# Side-chain swaps in a minibinder for a Nitrosomonas DUF4154 protein

The target, a DUF4154 domain-containing protein from Nitrosomonas: MANADEPVEYKVKAAFIYNFIAFTQWPEETGQTLNVCFHGEDYFENEIDKLQHRSVNNHQLSVIRTDSIDQLQDCQVVFFSKSEREKFPALLDALQDKPVLTLADSPDAAAQGIAINMVLVNEKIVFEINLNRARSSGLNISARLLNLATKVY

The starting design, a 66-residue minibinder: MKKKEKKKLERIFRKQAEEYFKKAKEAMRRRGLNNDDDDEEIIEEIYAILFFLFTILYFLDLDDDQ

Predicted starting complex, target first:
């Protein structure tokens, strides 16, 4: 069942994902390619194809769609779909020792340990940042992005 | 893109821009600007907002590419 609002919502969310990457710094040993992984049910469809092969901060983006927890070990960014929200503790535990920017658009995801969570409010996307999680993962989130968040943990 | 979807996208972009300009105004007020000492920081904040908005335009196909 197609929802007329879903394509517009996920176009906006795809733009936000690009911006989150642009304002985050990975450790120096991270390679030139950032694997941007999408885990769970695919609400983005073709909207994330605009990320493929784009350059940002001297990195090149590579989009990966996967349901494999083992493949997440190769990711620098992971978006967890709403279908995965019951699995967040196990998924986050699996990535605990990796500098991975974790993203979601699920209720309370930032409080549960997702680094950046997007929320649709009054026809706009806002986001919350779990800064403690990002820092413990070895990621540096720009103060410019923090200033745009509605909440920082 | 259908006419109805384009109007919805334009409304979303307008609301995003309003939110970010509100945050920029709050940041300037919170810093207690008293002279030119903070000009570079203000410029960088505005630049980041513009970067964010241009990215959104690109993904929404509102940036007409002629």
């Amino acid at each position: 069942m197609a929802n007329a609002d879903e394509p517009v919502e996920y176009k906006v969310k795809a733009a936000f994902i690009y911006n989150f990457i642009a304002f985050t710094q990975w450790p120096e040993e991270t390679g030139q390619t950032l694997n941007v992984c999408f885990h769970g049910e695919d609400y983005f469809e073709n909207e994330i194809d605009k990320l493929q092969h784009r350059s940002v901060n001297n990195h090149q983006l590579s989009v990966i769609r996967t349901d494999s927890i083992d493949q997440l070990q190769d990711c620098q960014v992971v978006f967890f779909s709403k279908s995965e929200r019951e699995k967040f503790p196990a998924l986050l535990d699996a990535l605990q020792d990796k500098p991975v920017l974790t993203l979601a658009d699920s209720p309370d995801a930032a409080a549960q340990g997702i680094a950046i969570n997007m929320v649709l409010v009054n026809e706009k996307i806002v986001f919350e940042i779990n800064l403690n999680r990002a820092r413990s993962s070895g990621l540096n989130i720009s103060a410019r992005l923090l200033n745009l968040a509605t909440k920082v943990y | 893109m259908k006419k109805k979807e384009k109007k919805k996208l334009e409304r979303i972009f307008r609301k995003q821009a309003e939110e970010y300009f509100k945050k920029a105004k709050e940041a300037m007020r919170r810093r207690g600007l008293n002279n030119d000492d903070d000009d570079e920081e203000i410029i960088e904040e505005i630049y980041a907002i513009l970067f964010f908005l241009f990215t959104i335009l690109y993904f929404l196909d509102l940036d007409d590419d002629q």

The site centres on a helical stretch of the target carrying A15, F16, Y18, N19 and F23. Around it lie target residues K50 to R54, E123 to V126, and R144 to T150. The binder meets this surface with two helices.

All structures and outcomes here are computed, not measured, and each change in binding reflects how a predictive model rates the interface. Every candidate makes one swap in the best design so far and is compared with that design.

## Helix 1 and the edges of the site

Q: True or false: swapping E to K at position 19, in binder helix 1, loosens predicted binding.

A: True, and by a large margin. Binder E19 rests against target K124, whereas the lysine candidate cannot be placed reliably on the target. Putting one positive charge beside another probably causes repulsion. E19 stays.

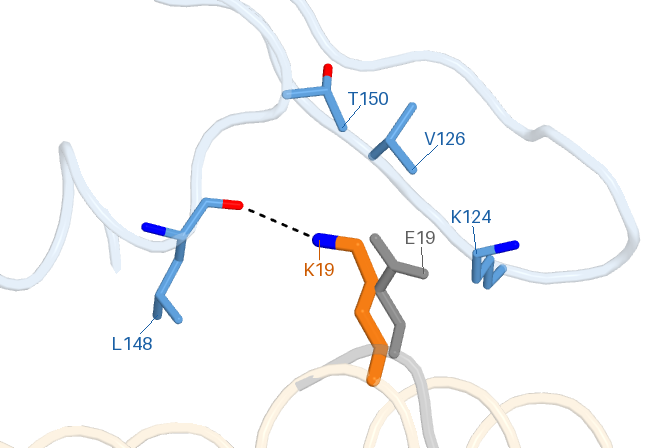
E to K at binder position 19, with the old side chain gray, the new one orange, and target K124, V126, L148 and T150 blue. Dashes in these pictures mark polar contacts in a single prediction; the text counts only contacts that most of the models share.

Q: Is predicted binding diminished by F to V at position 59, in binder helix 2?

A: Yes, diminished. Binder F59 touches target A14, A15, Y18, K50 and L51, and has a backbone hydrogen bond with K50. With valine, no dependable complex emerges. A short, branched side chain probably cannot span that pocket, so F59 stays.

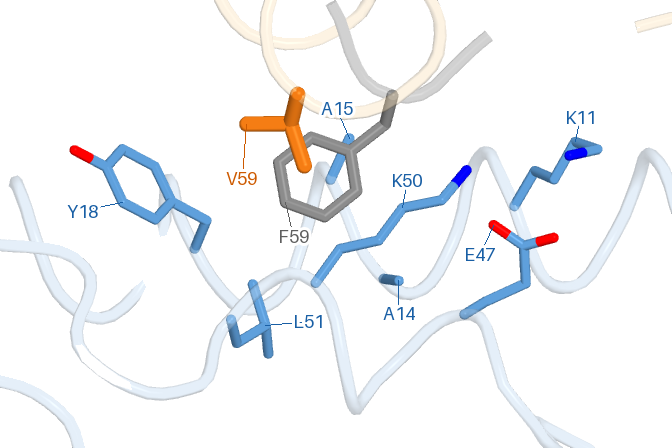
F to V at binder position 59, with target A14, A15, Y18, K50 and L51.

Q: What is the predicted effect on binding of K to R at position 23, in helix 1?

A: Neutral. Binder K23 lies against target L148, and arginine keeps that contact while also reaching T150. Elsewhere, binder A27 meets target N147 and binder E45 meets target R144, but binder R31 also nears the like-charged R144. These changes may offset one another, and the swap is not kept.

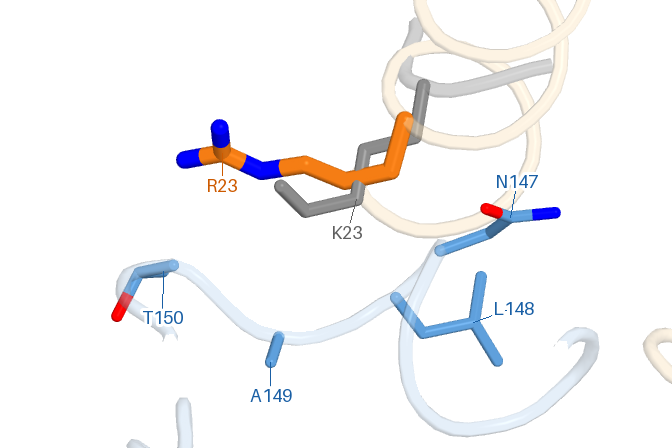
K to R at binder position 23, with target N147, L148, A149 and T150.

Q: Is the candidate with R to F at position 11, in helix 1, predicted to be worse at binding?

A: Yes, it is worse. Binder R11 forms a salt bridge with target E123, which phenylalanine can touch but cannot pair with by charge. Binder K15 loses its bridge to E123 too. This acidic spot appears to prefer positive partners, and R11 stays.

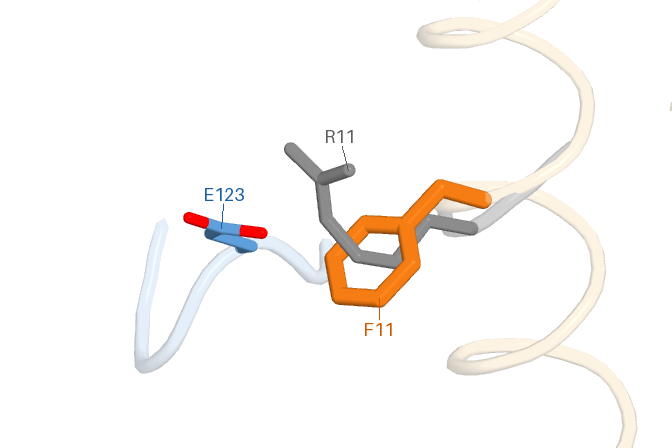
R to F at binder position 11, with target E123.

Q: How does the candidate with E to K at position 45, in helix 2, compare with the best design so far?

A: It is predicted to bind far more weakly. Binder E45 hydrogen-bonds to target N147, near R144. The new complex is too uncertain for its contacts to be read, but repulsion between lysine and R144 is a plausible cause. E45 stays.

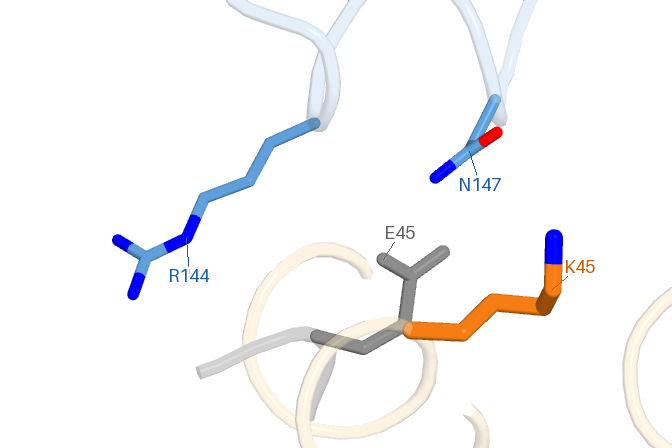
E to K at binder position 45, with target R144 and N147.

## Helix 2 at the centre of the site

Q: Is the interaction likely to be reinforced by F to V at position 52?

A: No, it is predicted to be undermined. Binder F52 sits among target F16, N19, F23, F127, L145 and L148, a mostly nonpolar group. With valine, the binder's placement becomes uncertain. Valine may be too small to cover enough of this surface, and the swap is dropped.

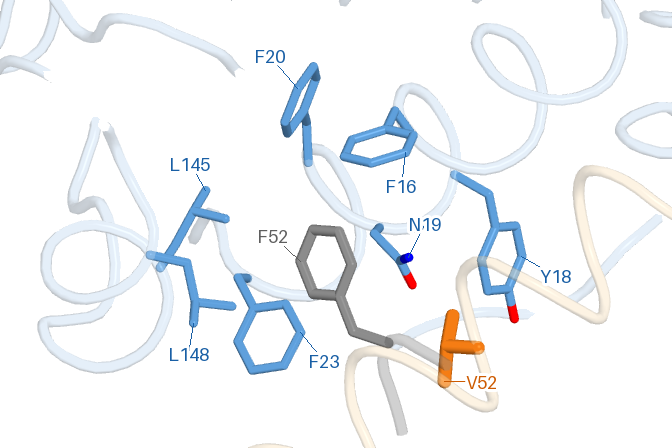
F to V at binder position 52, overlaid on the earlier design's pose, with target F16, N19, F23, L145 and L148.

Q: True or false: F to I at position 52 loosens predicted binding.

A: False; predicted binding is tighter, and this becomes the best design so far. Isoleucine keeps target F16, N19 and F23 but gives up F127, L145 and L148. Binder I12 gains contact with target V12, and the salt bridge to target R144 passes from binder E44 to E45. An aromatic ring is apparently unnecessary here. Isoleucine, one carbon larger than valine, may supply enough bulk while letting the helices settle differently.

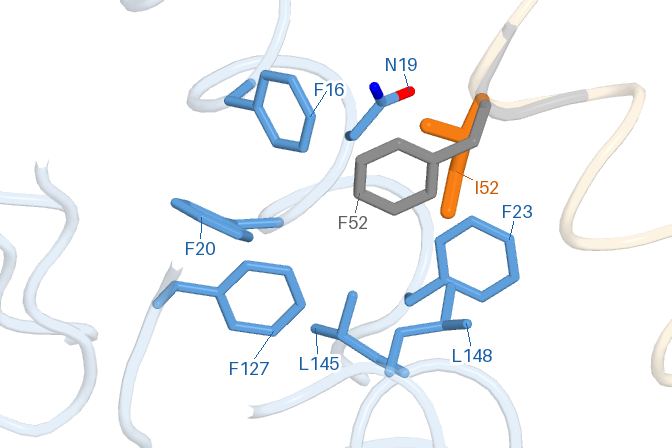
F to I at binder position 52, with target F16, N19, F23, F127, L145 and L148.

Q: Is predicted binding diminished by I to K at position 56?

A: Yes, greatly. Binder I56 leans on the ring of target F16, and the lysine candidate has no trustworthy bound arrangement. Burying a charge against a nonpolar surface means stripping away its water with little in return, which likely explains the loss. I56 stays.

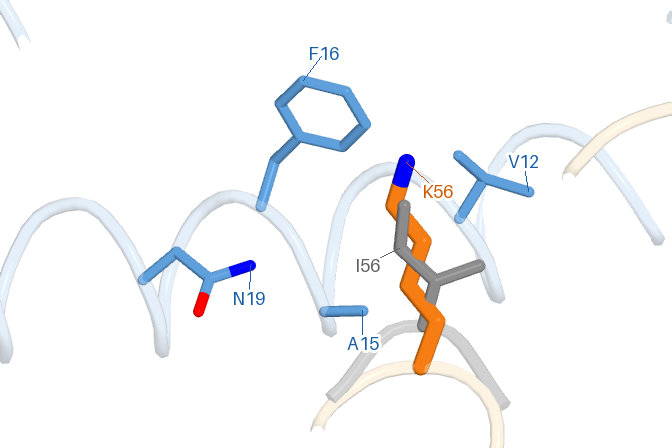
I to K at binder position 56, with target V12, A15, F16 and N19.

## The end of helix 2, by target K50 and R54

Q: What is the predicted effect on binding of F to L at position 59?

A: Negative. Where phenylalanine reaches target A14, A15, Y18, K50 and L51, leucine retains only A15. The salt bridge from binder E45 to target R144 also disappears. Together with the valine result, this suggests that the pocket needs the ring's size and shape as well as its nonpolar character. F59 stays.

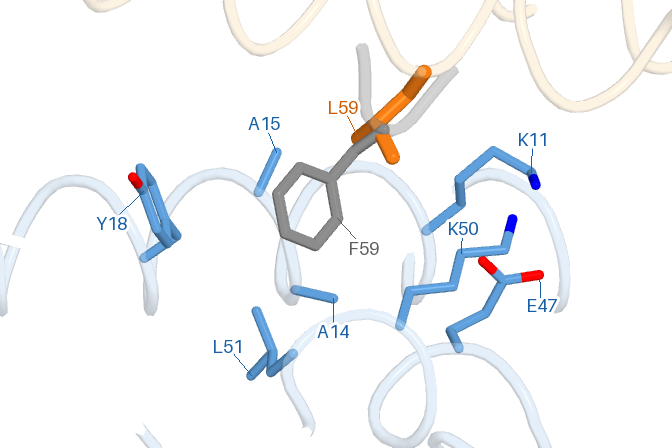
F to L at binder position 59, with target A14, A15, Y18, K50 and L51.

Q: Is the candidate with Y to E at position 58 predicted to be worse at binding?

A: No, it is better, and E58 is carried forward with I52. Binder Y58 lies along target K50 and R54, with a backbone hydrogen bond to K50. Glutamate trades these contacts for a salt bridge with R54. On this positive patch, a complementary charge seems to be worth more than aromatic packing.

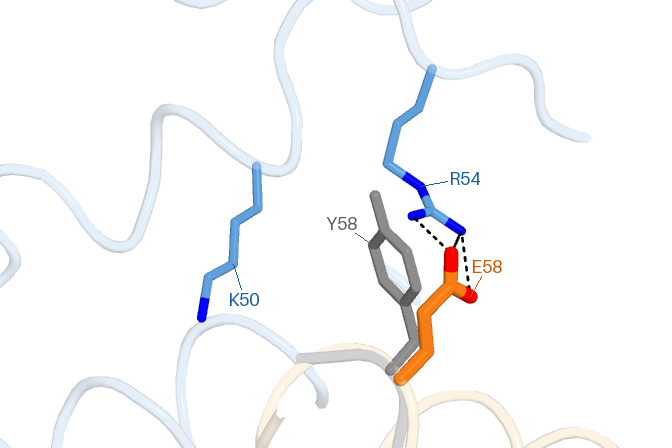
Y to E at binder position 58, with target K50 and R54.

Q: How does the candidate with F to Y at position 59 compare with the best design so far?

A: Its predicted binding is far weaker. Tyrosine still touches target A14, A15 and K50, but loses Y18, L51, R54 and the backbone hydrogen bond with K50. Binder I52 also loses a backbone hydrogen bond with target N19. Since tyrosine adds only a hydroxyl, the pocket probably lacks room or a polar partner for it. F59 stays.

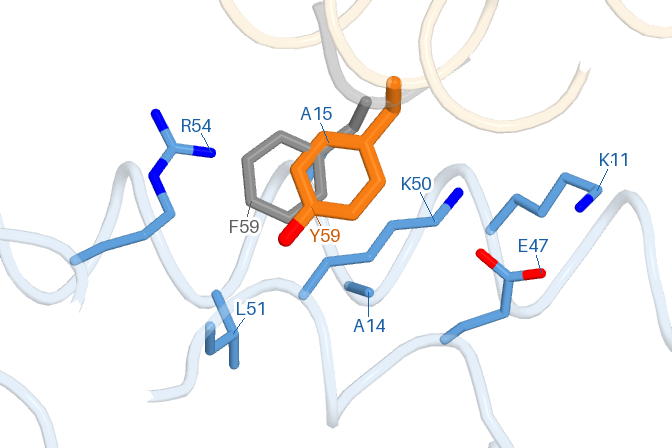
F to Y at binder position 59, with target A14, A15, K50, L51 and R54.

## Helix 1 and the flank from target K124 to T150

Q: Is the interaction likely to be reinforced by Y to I at position 20, in helix 1?

A: Yes, it is predicted to be reinforced, and I20 joins the best design so far. Binder Y20 presses on target F16 and L148, which isoleucine only grazes, so direct contact does not explain the gain. Nearby, target K124 gains a contact with binder K15 and a salt bridge with binder E19, while contacts around target V8 and K11 shift or disappear. Removing the bulky ring may let helix 1 sit closer to K124.

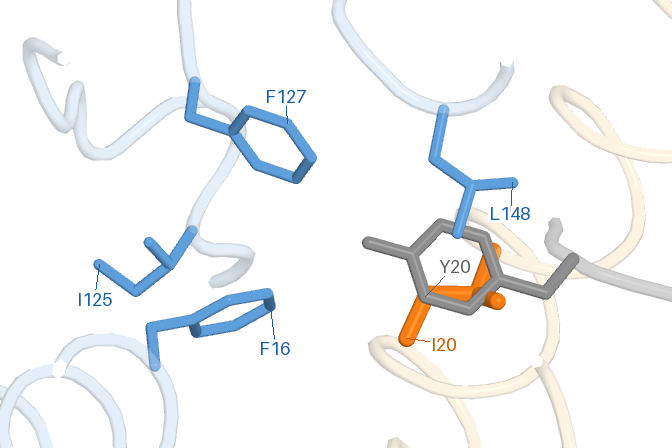
Y to I at binder position 20, with target F16, I125, F127 and L148.

Q: True or false: E to F at position 19 loosens predicted binding.

A: False; predicted binding is roughly equal. Phenylalanine loses the salt bridge with target K124, but still touches K124 and V126 and adds T150. The added packing may make up for the bridge. This suggests that lysine's earlier penalty comes more from adding a positive charge than from removing the acid. E19 stays.

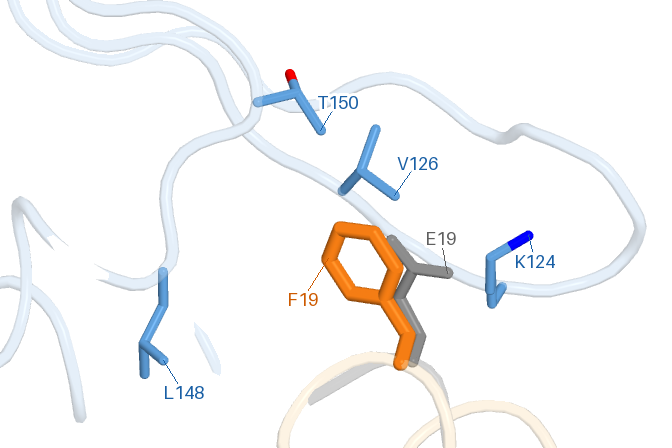
E to F at binder position 19, with target K124, V126, L148 and T150.

Q: With I20, I52 and E58 in place, is predicted binding diminished by K to R at position 23?

A: No, it is undiminished. Both side chains lie against target L148 and T150. Each is long and positively charged, so they seem interchangeable here. K23 stays.

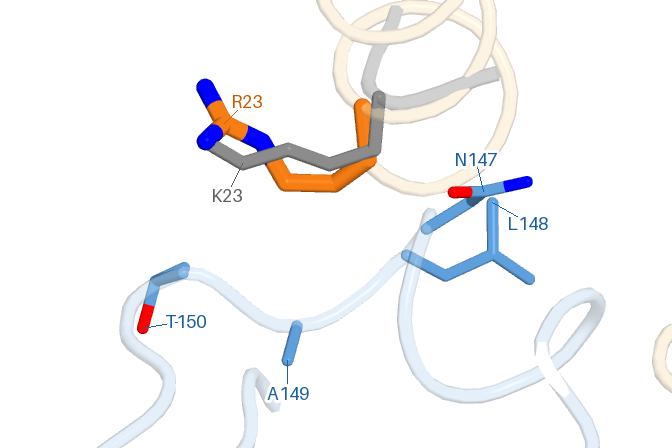
K to R at binder position 23, with target N147, L148, A149 and T150.

Q: What is the predicted effect on binding of E to D at position 45, in helix 2?

A: Neutral. The shorter aspartate keeps the salt bridge with target R144 but loses the hydrogen bond to N147, while binder E41 gains a backbone hydrogen bond with R144. Set beside the lysine result, this suggests that charge matters more than length here. E45 stays.

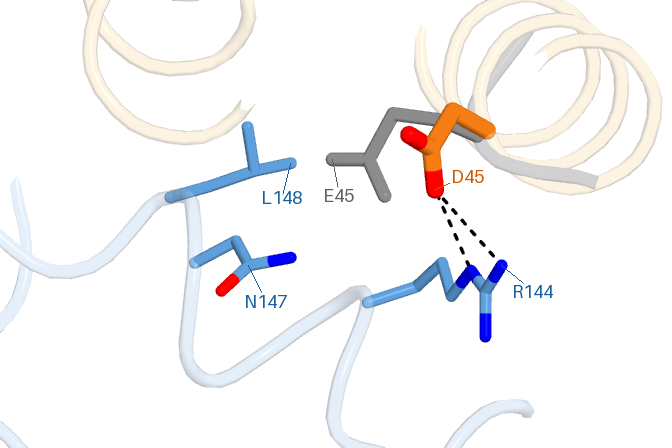
E to D at binder position 45, with target R144, N147 and L148.

Q: Is the candidate with K to E at position 25, in helix 1, predicted to be worse at binding?

A: No, it is about equivalent. Neither side chain makes lasting contact with the target, which probably explains why reversing the charge matters so little. Binder E45 picks up packing against target N147 with no evident benefit. K25 stays.

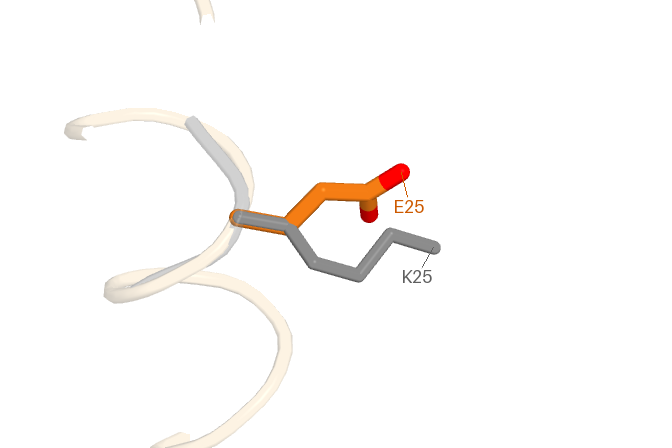
K to E at binder position 25, with no target residue near enough to be drawn.

## The whole interface

The best design overall: MKKKEKKKLERIFRKQAEEIFKKAKEAMRRRGLNNDDDDEEIIEEIYAILFILFTILEFLDLDDDQ

It carries Y to I at position 20, F to I at position 52 and Y to E at position 58. Its predicted binding is far better than that of the starting design, and its interface is modelled with confidence.

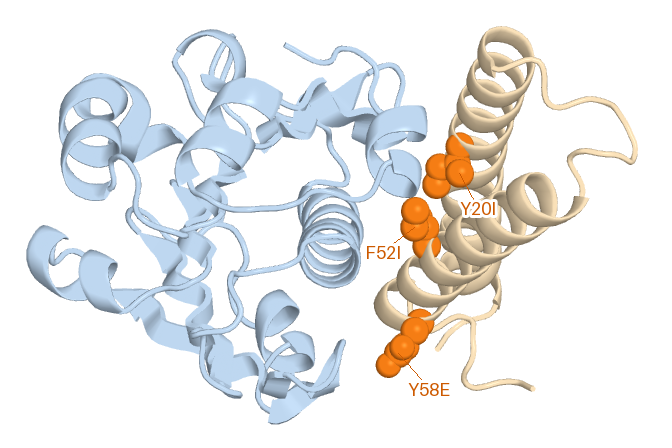
The final complex, with the target pale blue, the binder pale orange, and the side chains that differ from the start as orange spheres.

The predictions favor a nonpolar centre on binder helix 2. Position 52, against target N19 and F23, does better with isoleucine than with phenylalanine or valine. Position 56 suits isoleucine against target F16, and position 59 prefers phenylalanine to valine, leucine or tyrosine. On helix 1, position 20 does better with isoleucine than with the bulkier tyrosine.

Around that centre, the predictions favor complementary charges: binder R11 facing target E123, either acid at position 45 facing target R144, and binder E58 facing target R54. Position 19 accepts glutamate or phenylalanine, and position 23 accepts lysine or arginine. The choices they penalize most are tyrosine at position 59 and lysine at position 19, 45 or 56, where it would face a positive or nonpolar part of the target.